Changing a minibinder against the DNA mimic protein DMP19

Our target was a DNA mimic protein DMP19 C-terminal domain-containing protein from Pseudomonadota, possibly just one domain of it: MKGAGWTLDALSDEDQQLVALWRMEADINNGGFMQFQCNWGDPTCQLALRALQAMGAMQTHAILAGMRGLLDRLEDDPAIEELADLYDALSEDEQQALEAFEDAYFERPEDLARLGLLHFGAERL

We started from this 94-residue minibinder: GEIEEVIARFARLFARLAEEDDFEEAAEEAVEDLSPAEQAELIAAVILFEMMIQWLLSQLADGEDEEDEEDYQDLLDTVQDSYRFLRRILRRLR

Here is the predicted structure of the unmutated complex.
Amino acid sequence: MKGAGWTLDALSDEDQQLVALWRMEADINNGGFMQFQCNWGDPTCQLALRALQAMGAMQTHAILAGMRGLLDRLEDDPAIEELADLYDALSEDEQQALEAFEDAYFERPEDLARLGLLHFGAERL
Amino acid sequence: GEIEEVIARFARLFARLAEEDDFEEAAEEAVEDLSPAEQAELIAAVILFEMMIQWLLSQLADGEDEEDEEDYQDLLDTVQDSYRFLRRILRRLR
């Protein structure tokens, strides 16, 4: 599964952060945190965390970081190849924690479009 | 406020460029020759326009400021036109 045909390494750090935010929003809105992690992996998640911090979205940052922490136990698990595997690997308590993080994310504690435009958009003109 | 002015400046820049007959044709013909830096700017622009659309749609859905509704709709129409153009150009990158 390939993104826009770009290698992130070729982009500036700021553009890498912008792409990571785009991937985060598209996949979380479509299939939740697990879809985001399954499609793009930890490198994109770490870039998204940097982007959220850079634009001042610290509540959303804490939520994403909390979700990422649930996956520490599953790091490098070769049995996880697709989204269903990821959900199957989570315990009932971990699934409840994931749902709570998703609920918090969708409460939209920060206006990510506004913050993203102010941080990444104003400097490009 | 501030964000509306950022959106308006982007929309005016791309609308002015898109109104030039030579620009759209030249951009479509030149897209295959874009440098990696130029391709990155195109991708960044597409993402920023998506953020503009999302923000404007949220303002229209809230409905709290009816006096600004016409202005937000006008901005949204402009941003969507520019976005469709940029997405067409982006699809030709291969």

The site was largely hydrophobic, taking in the target's helical residues L18, V19 and W22, its stretch from A113 to L125, and W6 in a loop. The binder met it mainly with helices 1 and 3. Each variant was made from the best design so far, the parent. All the structures and binding effects came from computation, and none from measurement.

We began with I3T in helix 1, where the isoleucine lay against the target's R114 and L117. The variant was expected to fall somewhat short of the parent in binding. Threonine kept R114 but lost L117, probably because of its shorter reach, and the binder's E2 slipped off L118. The starting design remained the parent.

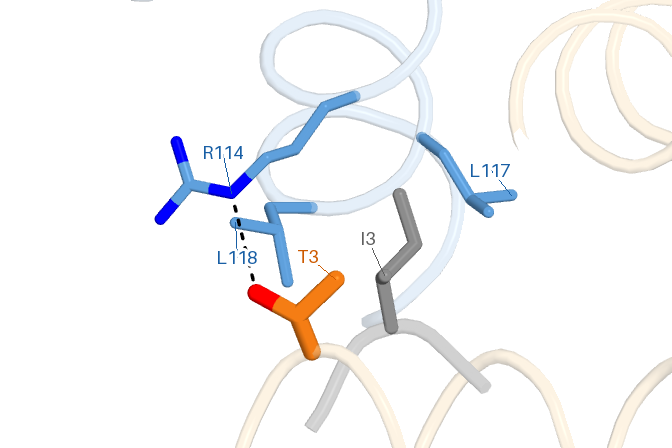
I3T beside the target's R114, L117 and L118, with the old side chain gray, the new one orange and the target's residues blue. Throughout, dashed lines are the polar contacts of just the one model drawn; the text goes by what most predictions agree on, which may be fewer bonds.

V6I changed a helix 1 valine that made no consistent contact with the target. The modelled interaction gained strength. Isoleucine reached the target's L118, G121 and A122, so one extra carbon apparently bridged a gap to this nonpolar surface. V6I was carried forward.

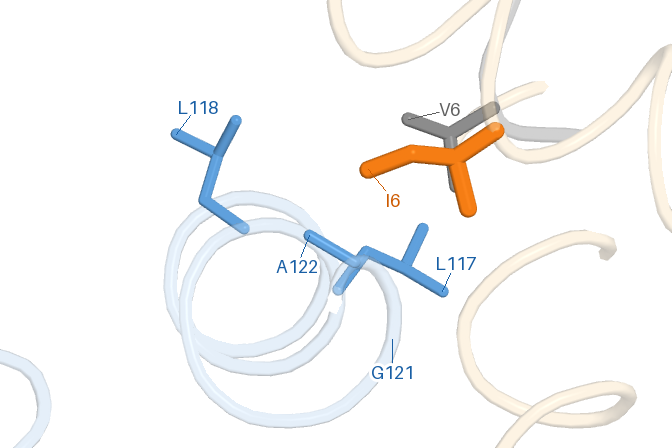
V6I with the target's L117, L118, G121 and A122.

In helix 3 came L48Y, at a leucine nestled against the target's L18, F120 and R124. This variant was predicted to bind far less strongly than the parent. It could not be placed reliably on the target, which suggested that the space was too tight for a large ring with a polar tip. Leucine stayed.

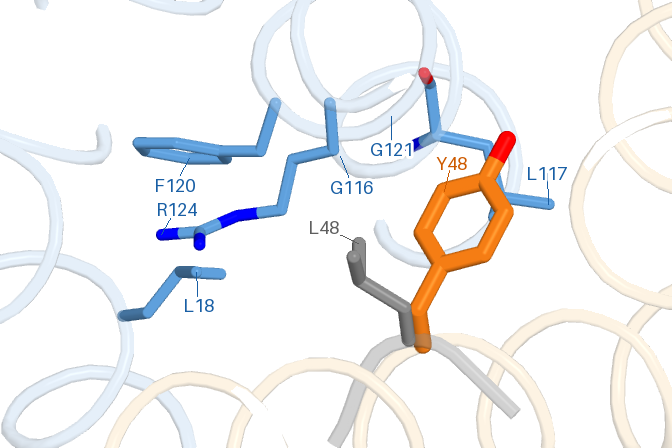
L48Y laid onto the parent's pose, among the target's L18, G116, L117, F120, G121 and R124.

F10Y added a hydroxyl to a helix 1 ring resting on the target's L125. In predicted binding, the advantage went to the variant. Tyrosine held on to L125 and formed a hydrogen bond to the backbone of G121. A glycine leaves its backbone accessible, and pairing with it while keeping the ring contact likely explained the gain. We kept F10Y.

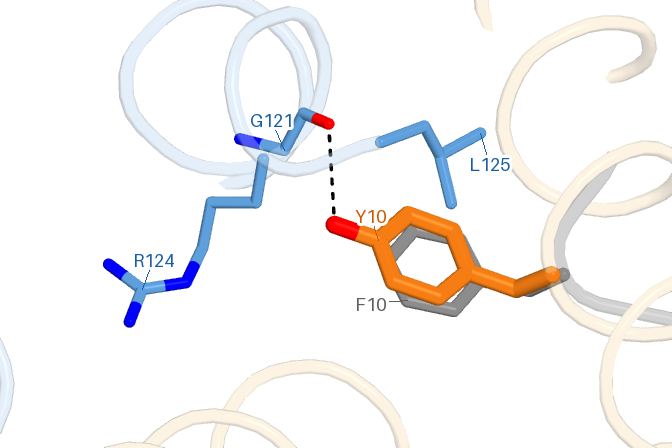
F10Y with the target's G121, R124 and L125.

R94Q altered the binder's last residue, which only grazed the target's K2. The computed affinity improved. Glutamine brushed M1 instead, a contact too faint to explain much, though removing a positive charge near a lysine may have helped. This became the parent.

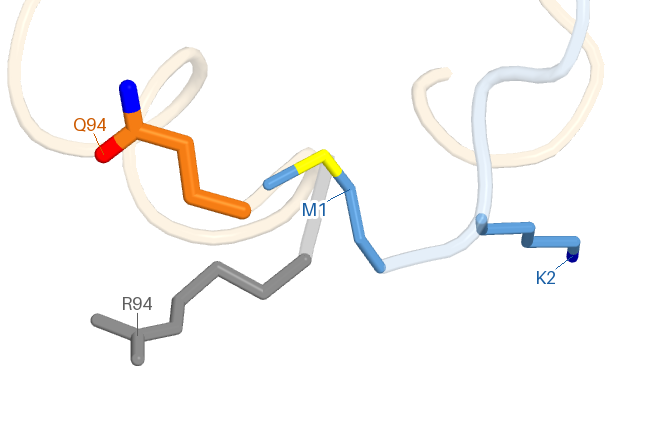
R94Q near the target's M1 and K2.

Q39F/I47L/R87E combined three changes. In helix 3, Q39 skimmed the target's G3 and W6, and I47 sat against L18, V19 and W22, while R87 in helix 4 just reached W22. The variant was expected to fall far short of the parent. F39 settled against W6, but L47 lost V19, E87 made no lasting contact, and the binder's E50 lost its hydrogen bond to W22. New contacts from the binder's A40 and I43 evidently did not compensate. The fit around W22 may have suffered, but no single change could be blamed, and none was kept.

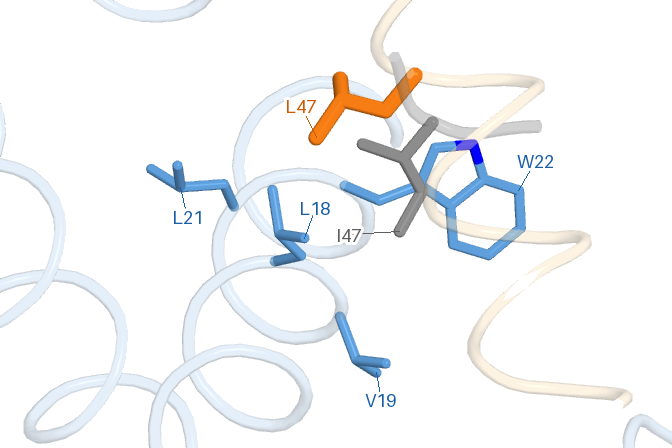
I47L with the target's L18, V19, L21 and W22.

M52A shortened a helix 3 methionine that leaned on the target's L117. The predicted interaction lost a great deal of strength. Alanine still touched L117, so the contacts alone did not explain the drop. Presumably a methyl group filled much less space than the long, flexible methionine, which we retained.

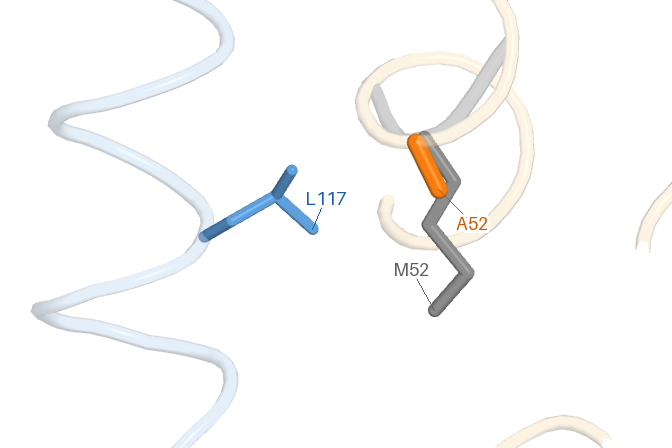
M52A beside the target's L117.

E50F replaced the helix 3 glutamate that was hydrogen-bonded to the target's W22. In the model, this variant bound far less strongly, and no trustworthy arrangement of the complex emerged. A bulky, nonpolar ring may have been hard to accommodate beside the tryptophan. The parent stood.

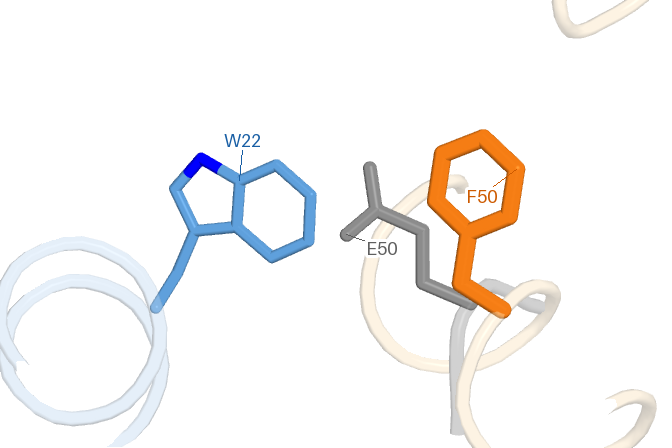
E50F beside the target's W22.

Then came I3T/L13H/W55Y. In this parent, I3 touched the target's R114, L117 and L118, L13 in helix 1 had no regular partner, and W55 in helix 3 lay along R114. The computed binding comparison favored the variant. T3 kept R114 and L117, H13 reached L125, and Y55 stayed on R114. The binder's I7 also met L117, and its R9 gained a hydrogen bond to the backbone of A122. Better coverage of the target's C-terminal end was a plausible reason, though the credit could not be divided. All three went forward, including the threonine that had scored as a setback alone in the starting design.

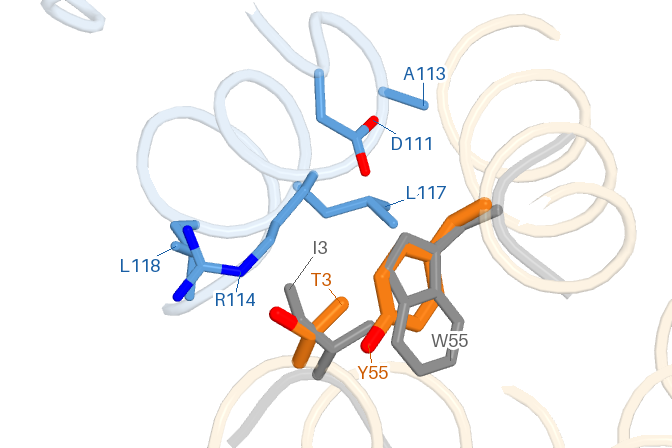
I3T and W55Y with the target's D111, A113, R114, L117 and L118.

Y72L changed a helix 4 tyrosine that lay clear of the target. The predicted affinity held about steady. Leucine made no contact either, so the interface probably had little stake in this swap. The parent was unchanged.

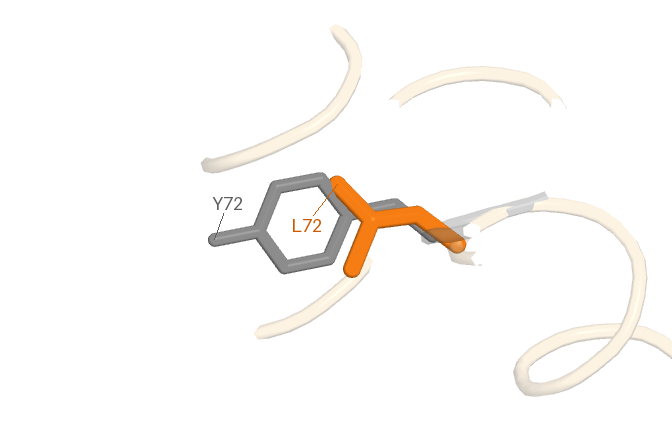
Y72L, with no target residue close enough to be drawn.

M52A/D68L/E69R joined the change at the methionine touching the target's L117 to two at helix 4 acids outside the interface. The variant was expected to bind far more weakly than the parent. A52 still met L117 and the other two stayed out of contact, but the binder shifted on the target and its T3 lost L117. M52A had been costly alone and could have accounted for this, leaving the effect of its companions unknown. We kept none of them.

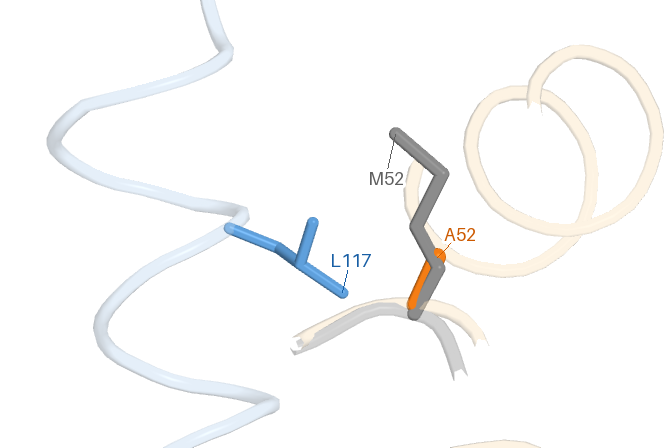
M52A with the target's L117.

L57R/Q73E/Y83F altered one residue in helix 3 and two in helix 4, none in regular contact with the target. The modelled interaction lost strength. The replacements made no such contact either, so the interface offered no explanation. An effect on the binder's own fold was possible, and the variant was set aside.

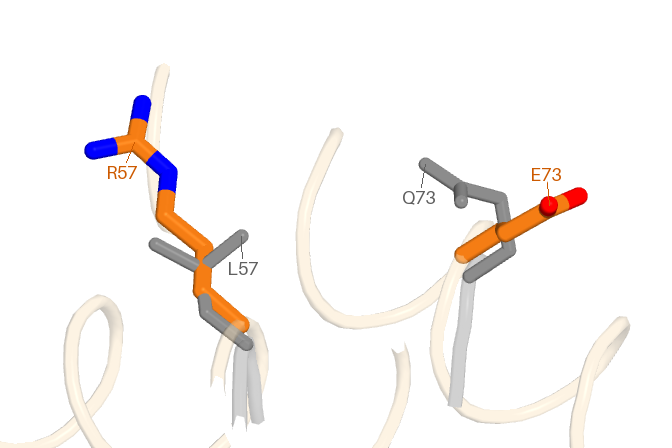
L57R and Q73E, with no target residue near enough to be drawn.

With T3V we were back at the threonine against the target's R114 and L117. This variant was predicted to bind about as strongly as the parent. Valine kept L117 and traded R114 for L118, apparently an even exchange between side chains of similar size. Threonine stayed.

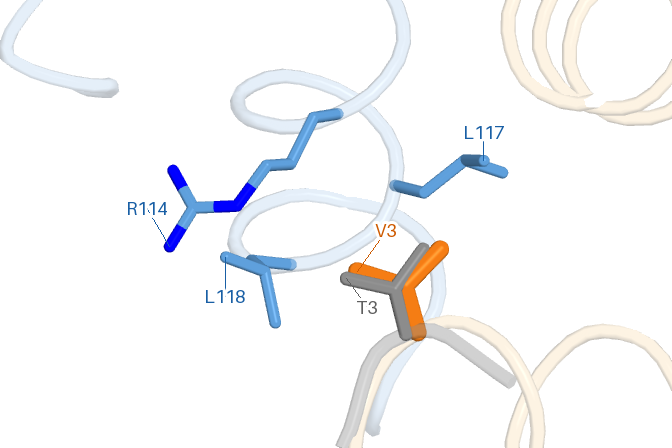
T3V with the target's R114, L117 and L118.

L90I changed a helix 4 leucine at the very fringe of the target's W22. Predicted binding came out roughly tied. Isoleucine lost that faint touch. Elsewhere, the backbone hydrogen bonds from the binder's R9 and Y10 disappeared along with H13's contact, while its A44 and L48 gained R124 and its Y55 gained L117. These shifts may have cancelled out, and the parent remained.

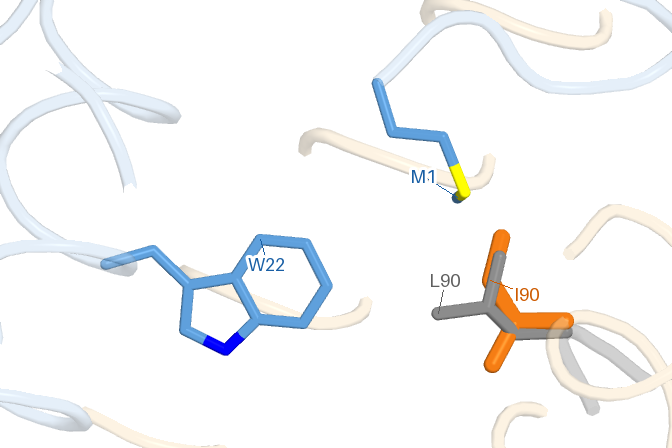
L90I near the target's M1 and W22.

L48S put a small polar residue in place of the leucine now lying against the target's F120 and G121. The computed affinity declined sharply, and the binder found no convincing position on the target. Serine probably left a hydrophobic space unfilled. Together with the tyrosine result, this suggested a need for a medium-sized nonpolar side chain, and leucine stayed.

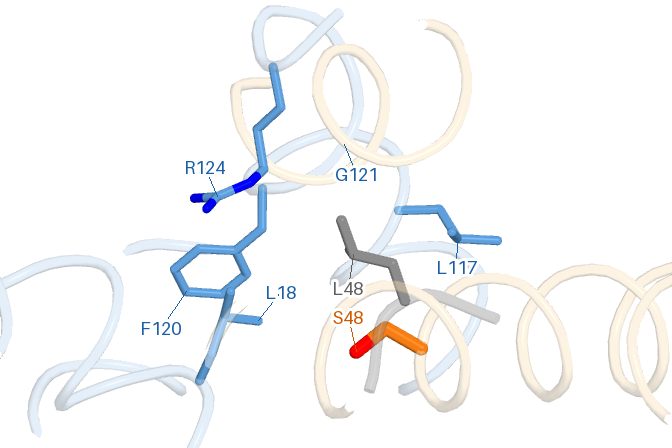
L48S laid onto the parent's pose, among the target's L18, L117, F120, G121 and R124.

E50D shortened the glutamate hydrogen-bonded to the target's W22. The variant was expected to roughly equal the parent in binding. Aspartate only brushed W22, so the hydrogen bond seemed dispensable, and the earlier trouble with phenylalanine more likely came from its bulk or the loss of an acidic group. We stayed with glutamate.

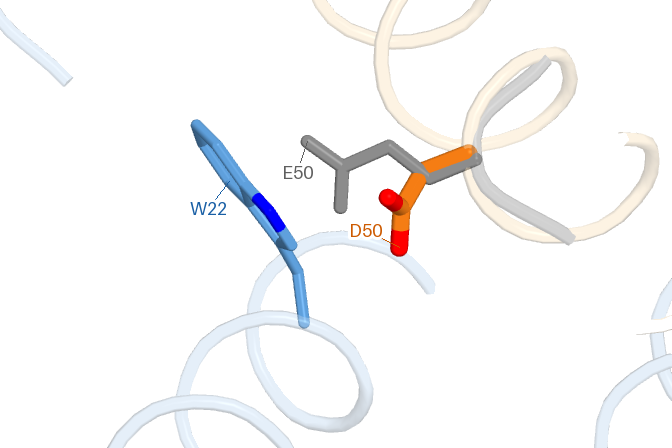
E50D beside the target's W22.

L90K placed a charge where leucine lightly touched the target's W22. The predicted interaction became far weaker, with no dependable placement of the binder. So slight a contact could hardly explain that. Since isoleucine had been tolerated, the position may need a hydrophobic residue to support the binder's own helices. Leucine was retained.

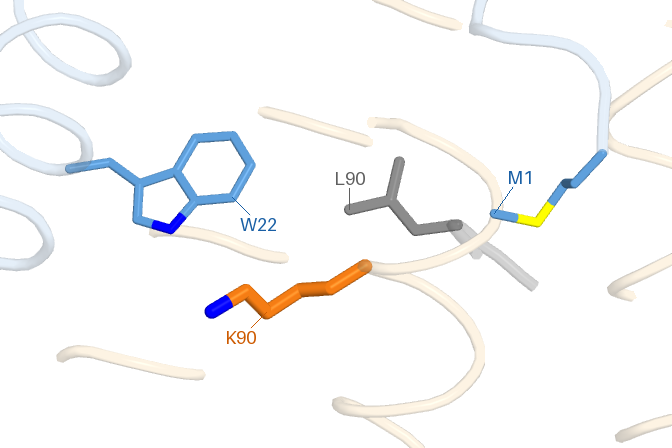
L90K near the target's M1 and W22.

The best design overall was therefore I3T/V6I/F10Y/L13H/W55Y/R94Q, with a confidently modelled interface and predicted binding far better than at the start: GETEEIIARYARHFARLAEEDDFEEAAEEAVEDLSPAEQAELIAAVILFEMMIQYLLSQLADGEDEEDEEDYQDLLDTVQDSYRFLRRILRRLQ

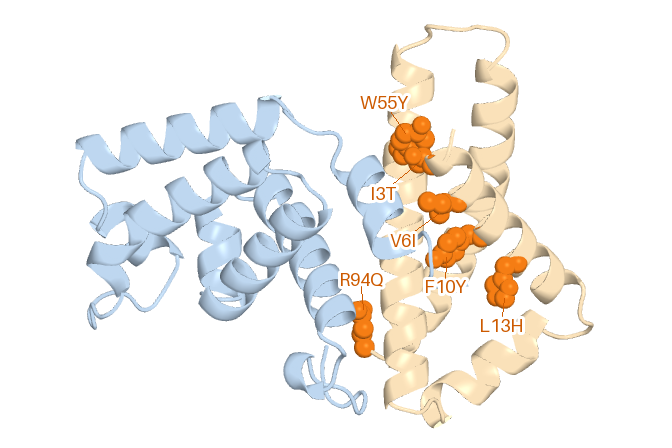
The whole final complex, with the target pale blue, the binder pale orange and the side chains that differ from the start as orange spheres.

So what did this target want from a binder? The predictions favored a hydrophobic core on helix 3, with I47 against the target's L18, V19 and W22, L48 against F120 and G121, and M51 and M52 around L117. These were flanked by I43 on the target's W6 and an aromatic residue at binder position 55 along R114. On helix 1, they favored isoleucine at 6 to reach L118, G121 and A122, and tyrosine at 10 to cover L125 and bond to the G121 backbone. Glutamine was preferred to arginine at 94, while H13 and Y55 were supported only as part of a group.

There was latitude for threonine or valine at binder position 3, either acid at 50, and leucine or isoleucine at 90. What the predictions argued against most strongly was making 48 bulky or small and polar, trimming 52 to alanine, putting phenylalanine at 50, or placing lysine at 90.